# Nanobody substitutions against an HTH araC/xylS-type domain

The target is an HTH araC/xylS-type domain-containing protein from Bacteroidota.

Target sequence: MLTIYNQTERISSNFKKLIFQNNFLESPSFFAKKLNISTSHLNDCVNSNTGKSVTYWLQNAMIVEAQRLLYYTDNDVKEIAYNLGFEDHSYFSRLFKKISNETPLSFRRKFRE

Starting nanobody, numbered sequentially along its chain: QVQLVEYGGGSVQAGGYLRLSCVASGSDDDDDDLGWYRQAPGKERELVASIFFEDDPNYADSVKGRFTISRDNAKNTVYLQMNSLKPEDTAVYYCAAFVFQNGLKTYWGQGTQVTVSS

Structure prediction before any mutation:
Amino acid sequence: MLTIYNQTERISSNFKKLIFQNNFLESPSFFAKKLNISTSHLNDCVNSNTGKSVTYWLQNAMIVEAQRLLYYTDNDVKEIAYNLGFEDHSYFSRLFKKISNETPLSFRRKFRE
Amino acid sequence: QVQLVEYGGGSVQAGGYLRLSCVASGSDDDDDDLGWYRQAPGKERELVASIFFEDDPNYADSVKGRFTISRDNAKNTVYLQMNSLKPEDTAVYYCAAFVFQNGLKTYWGQGTQVTVSS
């Protein structure tokens, strides 16, 4: 019982470390392969440990990077979305607002006053 | 590898209704965000509705109150209930999935025609 619980926490921690190494553009299967488990098992561990899906954490990391680009560069929103690999900039803006609770332009304006 | 197949298009009179469905396959998991777009001849594709994995729908202003997006994760299916249809809703409707695969890629279905006559 303790071994299973410790593995769940360990798998979730290692997954977050892999994201931190700038792998947040990769598919869930990439992370599962790196951790030598199935994609289904990775999802179960991450959901159990964090209450959020693998996809949520990837989206979150991508939007945090978008926030950094908004702060540190003068690139427009479409350019930032394109550089992060978004094919659809309207989806990018909706995802950004969902995670940041404000639009990309509002975010930039707040930190550029 | 990701495949999307739309069903339910057709011709209806103004004021009528249709229900579109889209079956998704080939994704690493079933928690991708999904959406419906439409394209009338000679016009750009536009968002109609999207739904986040957490069942958080978003709608274009032109369809709010008339269209409802929903998902059934057990069937990997997304639906668009279209009520109070207008001639300006005439378009090819495309299912979309937003998938992590070397970036956040958009996959499209082949489209289904919706025609609303006055």

All structures and binding outcomes here are computed predictions, not measurements.

## Y59F and F98I

Binder Y59 only grazes target R94, while F98 rests against target Y91. With Y59F and F98I, the variant ranks far worse than the starting design, which remains the incumbent. I98 still meets Y91, F59 has no lasting partner, and contacts shift elsewhere. These changes do not clearly explain so large a drop.

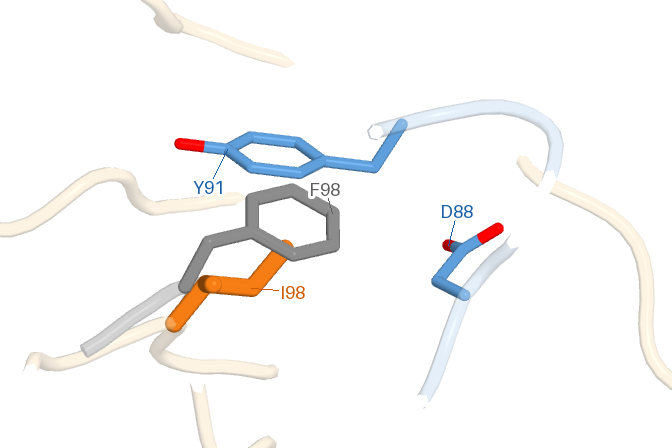
F98I beside target D88 and Y91, with the old side chain gray, the new one orange and target residues blue. In every panel, a dashed line is a polar contact in that particular model; only those that persist from model to model count as bonds in the text.

## D29E and G103L

Binder D29 hydrogen-bonds to target N43, and G103 pairs backbone to backbone with target L25. The substitutions are predicted to weaken binding greatly. Both bonds disappear, leaving E29 against target P28 and L103 just brushing G85. Glycine's flexibility may be needed for the backbone pairing.

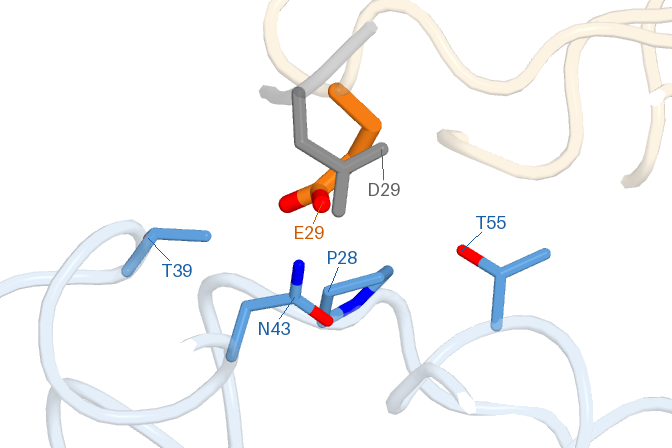
D29E with target P28, T39, N43 and T55.

## D28W and F52N

Binder D28 hydrogen-bonds to target S27 and S29, and F52 lies against target R94, L95 and K98. This variant ranks far worse and has no reliable placement. Losing either the polar bonds or the aromatic cover could be responsible.

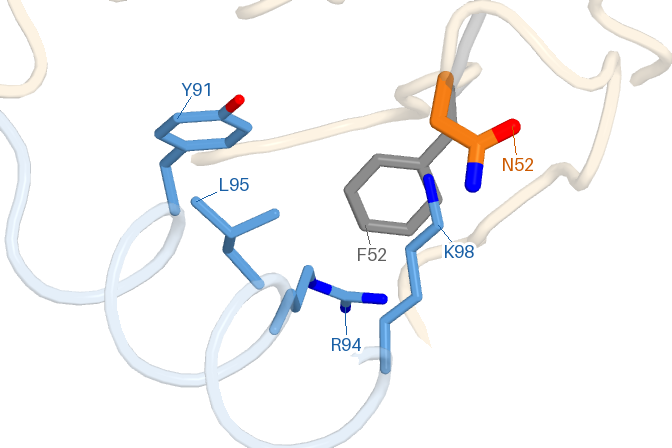
F52N overlaid on the earlier pose, near target Y91, R94, L95 and K98.

## E54D and F100L

Binder E54 forms a salt bridge with target K98, while F100 contacts target T55, L58, Q59 and M62. The pair ranks better and becomes the incumbent. D54 keeps the bridge, L100 trades Q59 for target P28, and binder F52 and F53 gain packing on target Y91 and T55, respectively. Leucine may fit this largely nonpolar patch better than a ring, though neither substitution is tested alone.

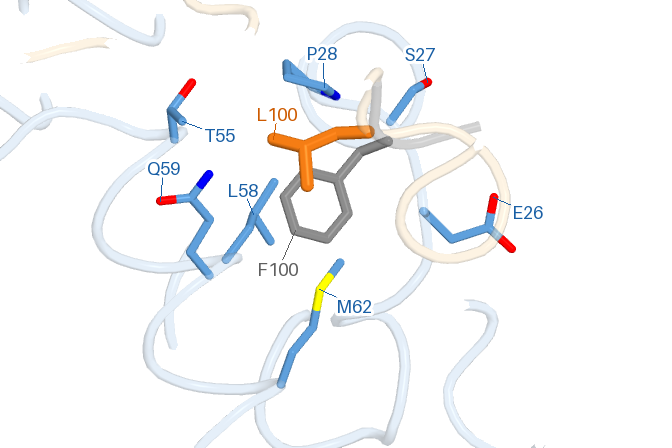
F100L among target P28, T55, L58, Q59 and M62.

## F52I, Y59G, F98Y and K105Y

Binder F52 covers target Y91, R94, L95 and K98. Y59 skims target R94, F98 meets Y91, and K105 meets E87. Predicted binding weakens sharply with these substitutions. Both new tyrosines preserve the old contacts, but I52 reaches only K98, suggesting that it cannot span the helix surface as phenylalanine does.

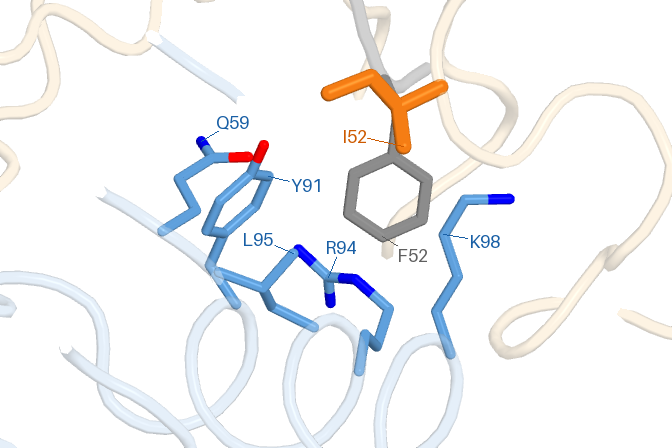
F52I facing target Y91, R94, L95 and K98.

## F98I and L100R

Binder F98 touches target Y91, and L100 sits among target P28, T55, L58 and M62. The ranking is essentially unchanged, so the incumbent stays. I98 retains Y91, while R100 contacts target S27 and L58 and hydrogen-bonds to the F24 backbone. That bond may offset the lost packing.

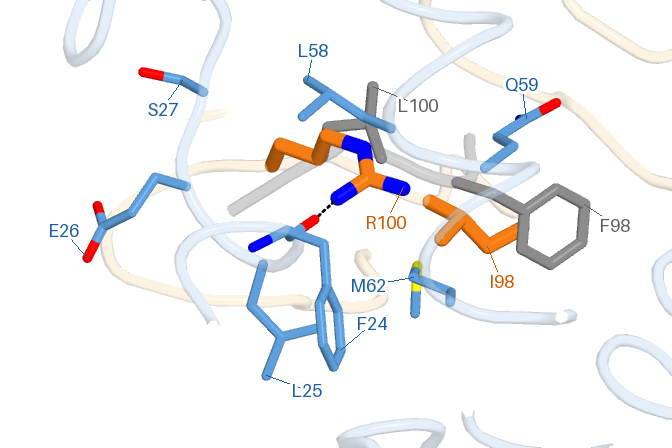
L100R and F98I, with target F24, S27, L58 and M62.

## F52E and L100D

Acids replace binder F52, which covers the target helix around L95, and L100, which meets target L58 and M62. The variant ranks far worse. No dependable pose emerges, plausibly because burying charges against nonpolar surfaces is costly.

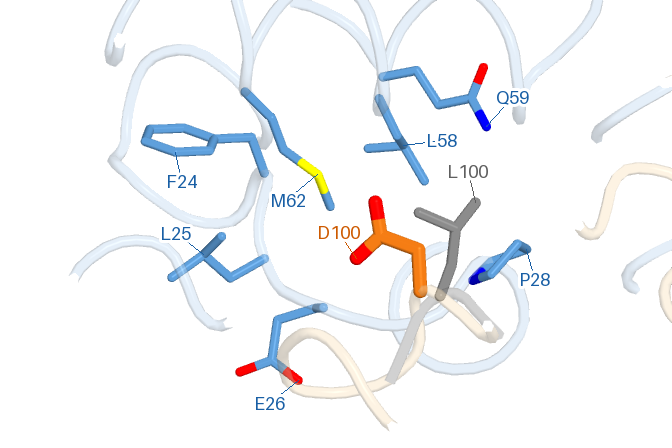
L100D superimposed on the earlier pose, beside target P28, L58 and M62.

## F52T and F98T

Binder F52 and F98 both lean on target Y91. Turning them into threonines is predicted to weaken binding severely, and the binding geometry is uncertain. The short side chains probably cannot supply the same packing surface.

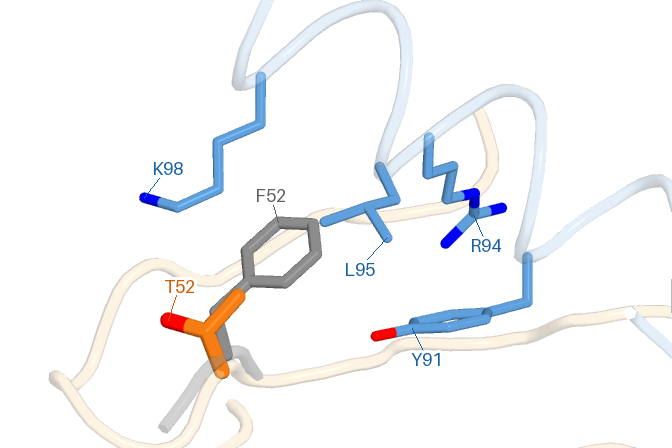
F52T placed on the earlier pose, with target Y91, R94, L95 and K98.

## D33F, F53Y, F98Y and T106I

Binder D33 hydrogen-bonds to target Q59 and Y91, and F53 contacts target T55, Y56 and Q59. F98 meets target Y91, and T106 makes a backbone hydrogen bond with target E87. Together the substitutions rank far worse, without a trustworthy pose. Phenylalanine cannot make D33's bonds, which is one possible cause among several.

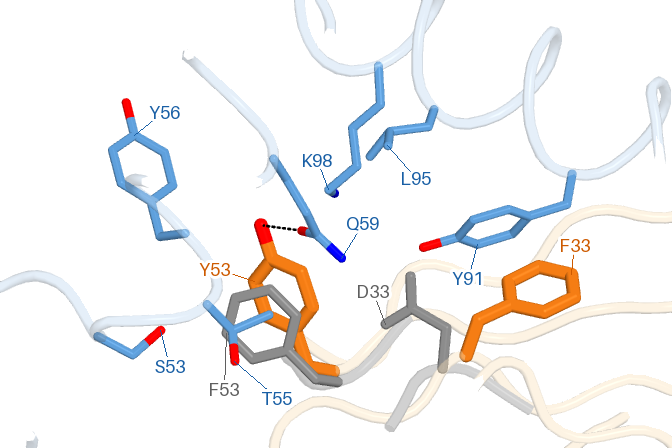
F53Y and D33F near target T55, Y56, Q59 and Y91.

## N102I and G103P

Binder N102 and G103 both form main-chain hydrogen bonds with target L25. Replacing them is predicted to weaken binding. I102 now touches target E26, P103 has no stable contact, and both bonds are gone. Proline lacks an amide hydrogen and restricts the backbone, which likely disturbs this turn.

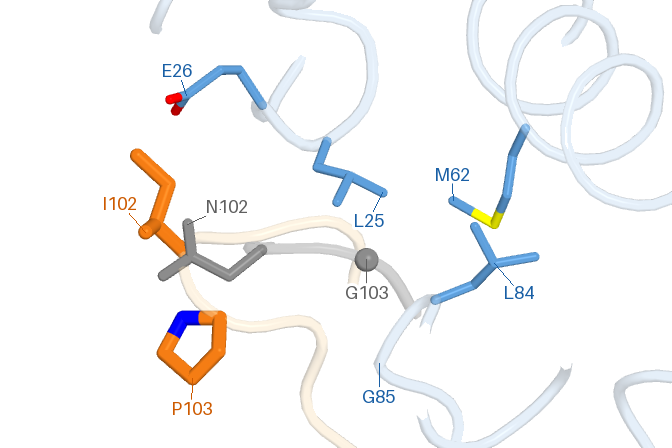
N102I and G103P beside target L25, E26 and G85.

## D33A and G103R

Binder D33 bonds to target Q59 and Y91, and G103 to the backbone of target L25. This variant ranks far below the incumbent and cannot be placed with confidence. Alanine removes the bonding carboxylate, while arginine may strain the turn.

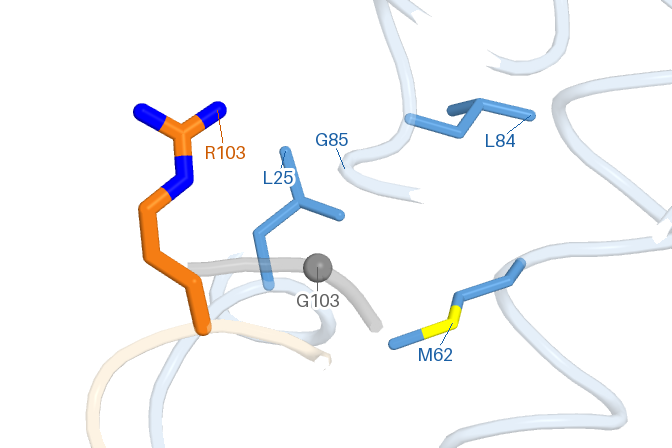
G103R with target L25, M62, L84 and G85.

## D31E, D56P, Y59M and L100G

Binder D31 hydrogen-bonds to target T55, D56 pairs with K98, Y59 grazes R94, and L100 fills the patch around L58. Predicted binding is much weaker after these substitutions, and the pose is unresolved. An emptied patch and a lost salt bridge are plausible contributors.

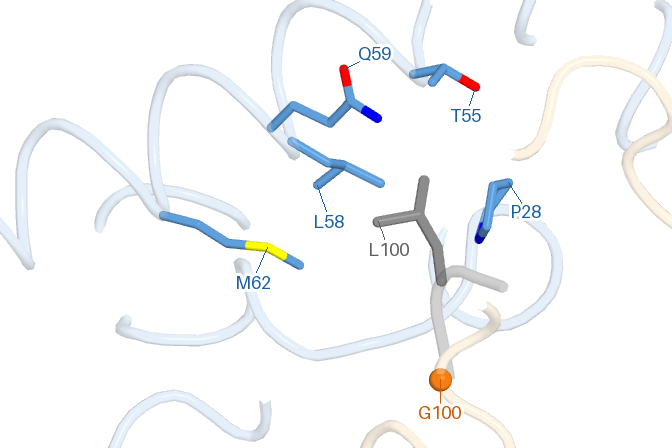
L100G mapped onto the earlier pose, among target P28, T55, L58 and M62.

## D33M and F98M

Binder D33 and F98 converge on target Y91, with D33 also bonding to target Q59. The double methionine variant ranks far worse and yields no credible pose. Because position 98 has tolerated isoleucine in one setting, the loss of D33's hydrogen bonds is the likelier cause.

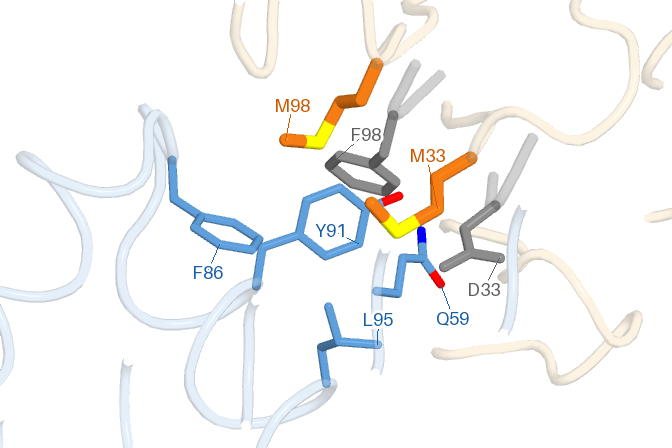
D33M and F98M around target Q59, F86, Y91 and L95.

## F52L, F53R, D54S and L100D

Binder F52 and D54 engage the target helix bearing K98, while F53 and L100 engage the one bearing T55. The substitutions are expected to weaken binding greatly. New contacts cannot be assigned reliably, but removing two rings and a salt bridge while charging position 100 probably disrupts both surfaces.

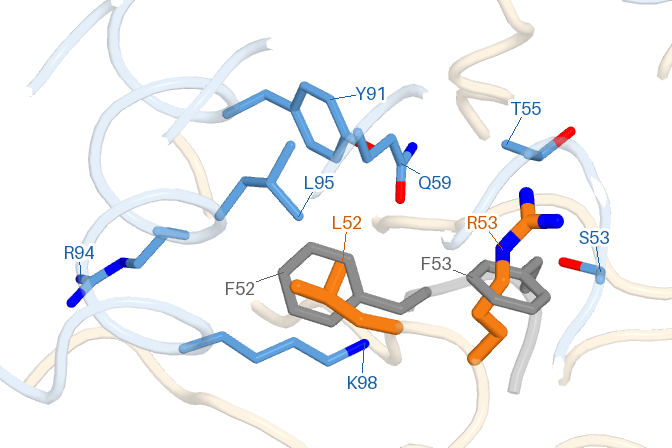
F52L and F53R with target T55, Q59, R94, L95 and K98.

## D31G and S50H

Binder D31 hydrogen-bonds to target T55, and S50 scarcely reaches target R94. The variant ranks about level with the incumbent and is not kept. G31 nearly loses T55, whereas H50 settles against target Y91 and R94. The effects may cancel, or both may be small.

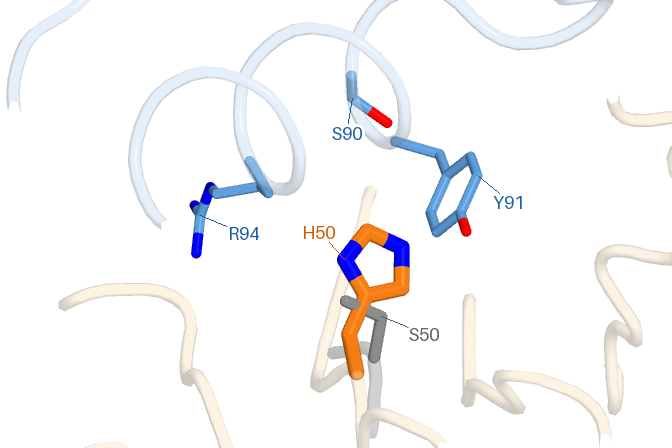
S50H beside target S90, Y91 and R94.

## D31S, P57T, F98H and L100I

Binder D31 bonds to target T55, P57 has no regular partner, F98 meets target Y91, and L100 occupies the L58 patch. This combination is predicted to strengthen binding and becomes the incumbent. H98 adds target D88, I100 keeps T55, L58 and M62, and binder Y37 gains a hydrogen bond to target R94. S31 only brushes T55, and T57 stays free. Histidine may suit the polar edge beside D88, but its share cannot be isolated.

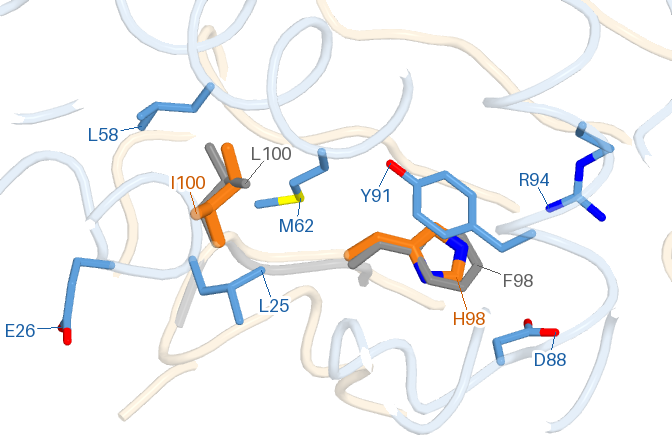
L100I and F98H with target L58, M62, D88 and Y91.

## H98L and I100Y

Binder H98 contacts target D88 and Y91, and I100 contacts target T55, L58 and M62. The variant ranks far worse. L98 meets target F86 and Y91, while Y100 leaves L58 and M62 and hydrogen-bonds to Q59. The pose shifts and both backbone bonds to target L25 break, suggesting that tyrosine fits the patch poorly.

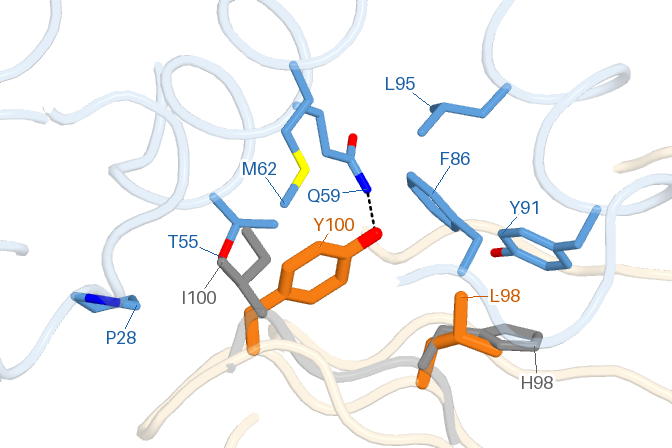
I100Y and H98L near target T55, Q59, M62, F86 and Y91.

## N58S and L104I

Binder N58 now only skims target R94. L104 nestles against target M62, F86 and Y91 and pairs with the backbone of G85 and E87. The variant ranks better and takes over as incumbent. I104 preserves those contacts, and S58 makes side-chain and backbone hydrogen bonds with R94. The shorter serine may let that helix sit closer, though I104 could also contribute.

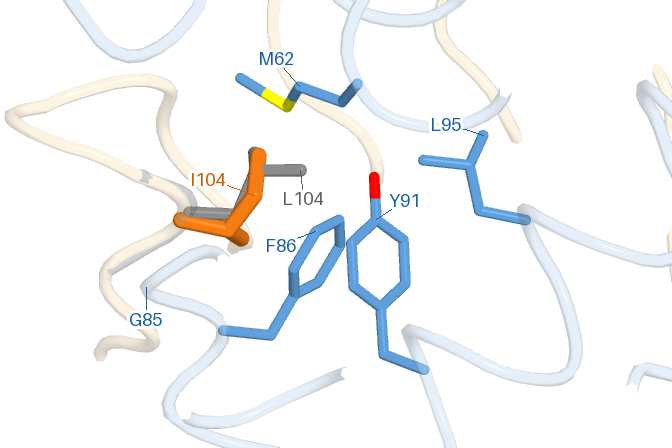
L104I among target M62, G85, F86 and Y91.

## N102D and G103A

Binder N102 and G103 still hold the backbone of target L25. Predicted binding weakens with this pair, so the incumbent stands. D102 keeps its bond but brings a negative charge near target E26, and A103 gives up L25 for contact with G85. Charge repulsion and a less flexible turn may both count.

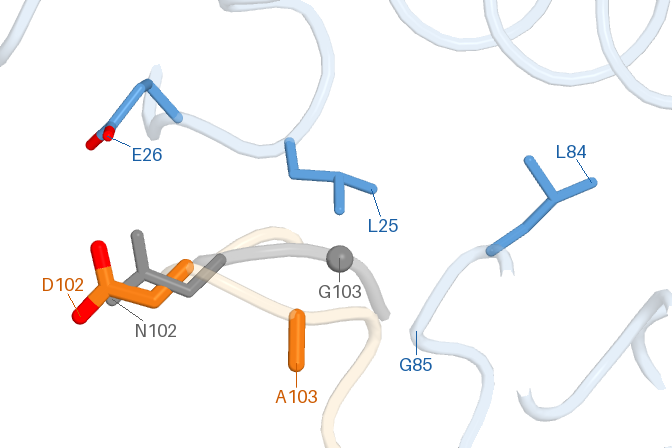
N102D and G103A beside target L25, E26, L84 and G85.

## The resulting design

The overall best carries D31S, E54D, P57T, N58S, F98H, F100I and L104I. It ranks far better than the start, and its interface is predicted with confidence.

Final sequence: QVQLVEYGGGSVQAGGYLRLSCVASGSDDDSDDLGWYRQAPGKERELVASIFFDDDTSYADSVKGRFTISRDNAKNTVYLQMNSLKPEDTAVYYCAAHVIQNGIKTYWGQGTQVTVSS

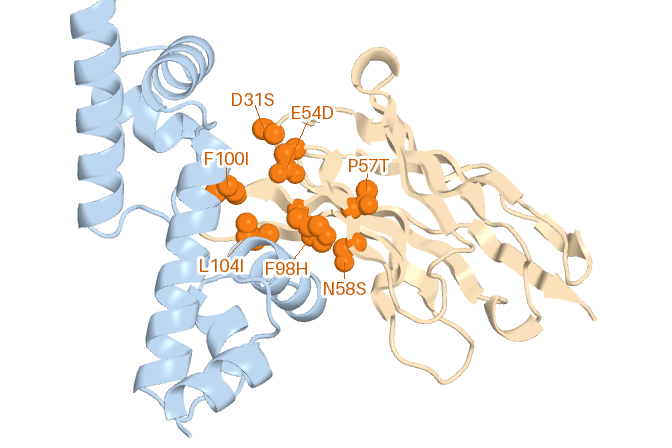
The final complex, with the target pale blue, the binder pale orange and side chains that differ from the start as orange spheres.

## What this target wants

The predictions favor branched aliphatic side chains at binder positions 100 and 104, covering target L58, M62, F86 and Y91. They also favor phenylalanines at 52 and 53 against the two helices, with histidine at 98 beside target Y91.

Polar contacts surround this packing. Binder D33 bonds to target Q59 and Y91, serines at 50 and 58 bond to R94, and acids at 54 and 56 pair with K98. Framework Y37 and L47 engage target D88 and R94. Binder residues 102 to 106 supply backbone bonds to target L25, G85 and E87, and K105 adds a salt bridge to E87. Position 31 appears more forgiving.

Since substitutions always come in groups, single-position preferences remain inferences. On that basis, the predictions favor keeping D33, F52 and G103, and avoiding aspartate, glycine or tyrosine at 100 and an acid at 102, next to target E26.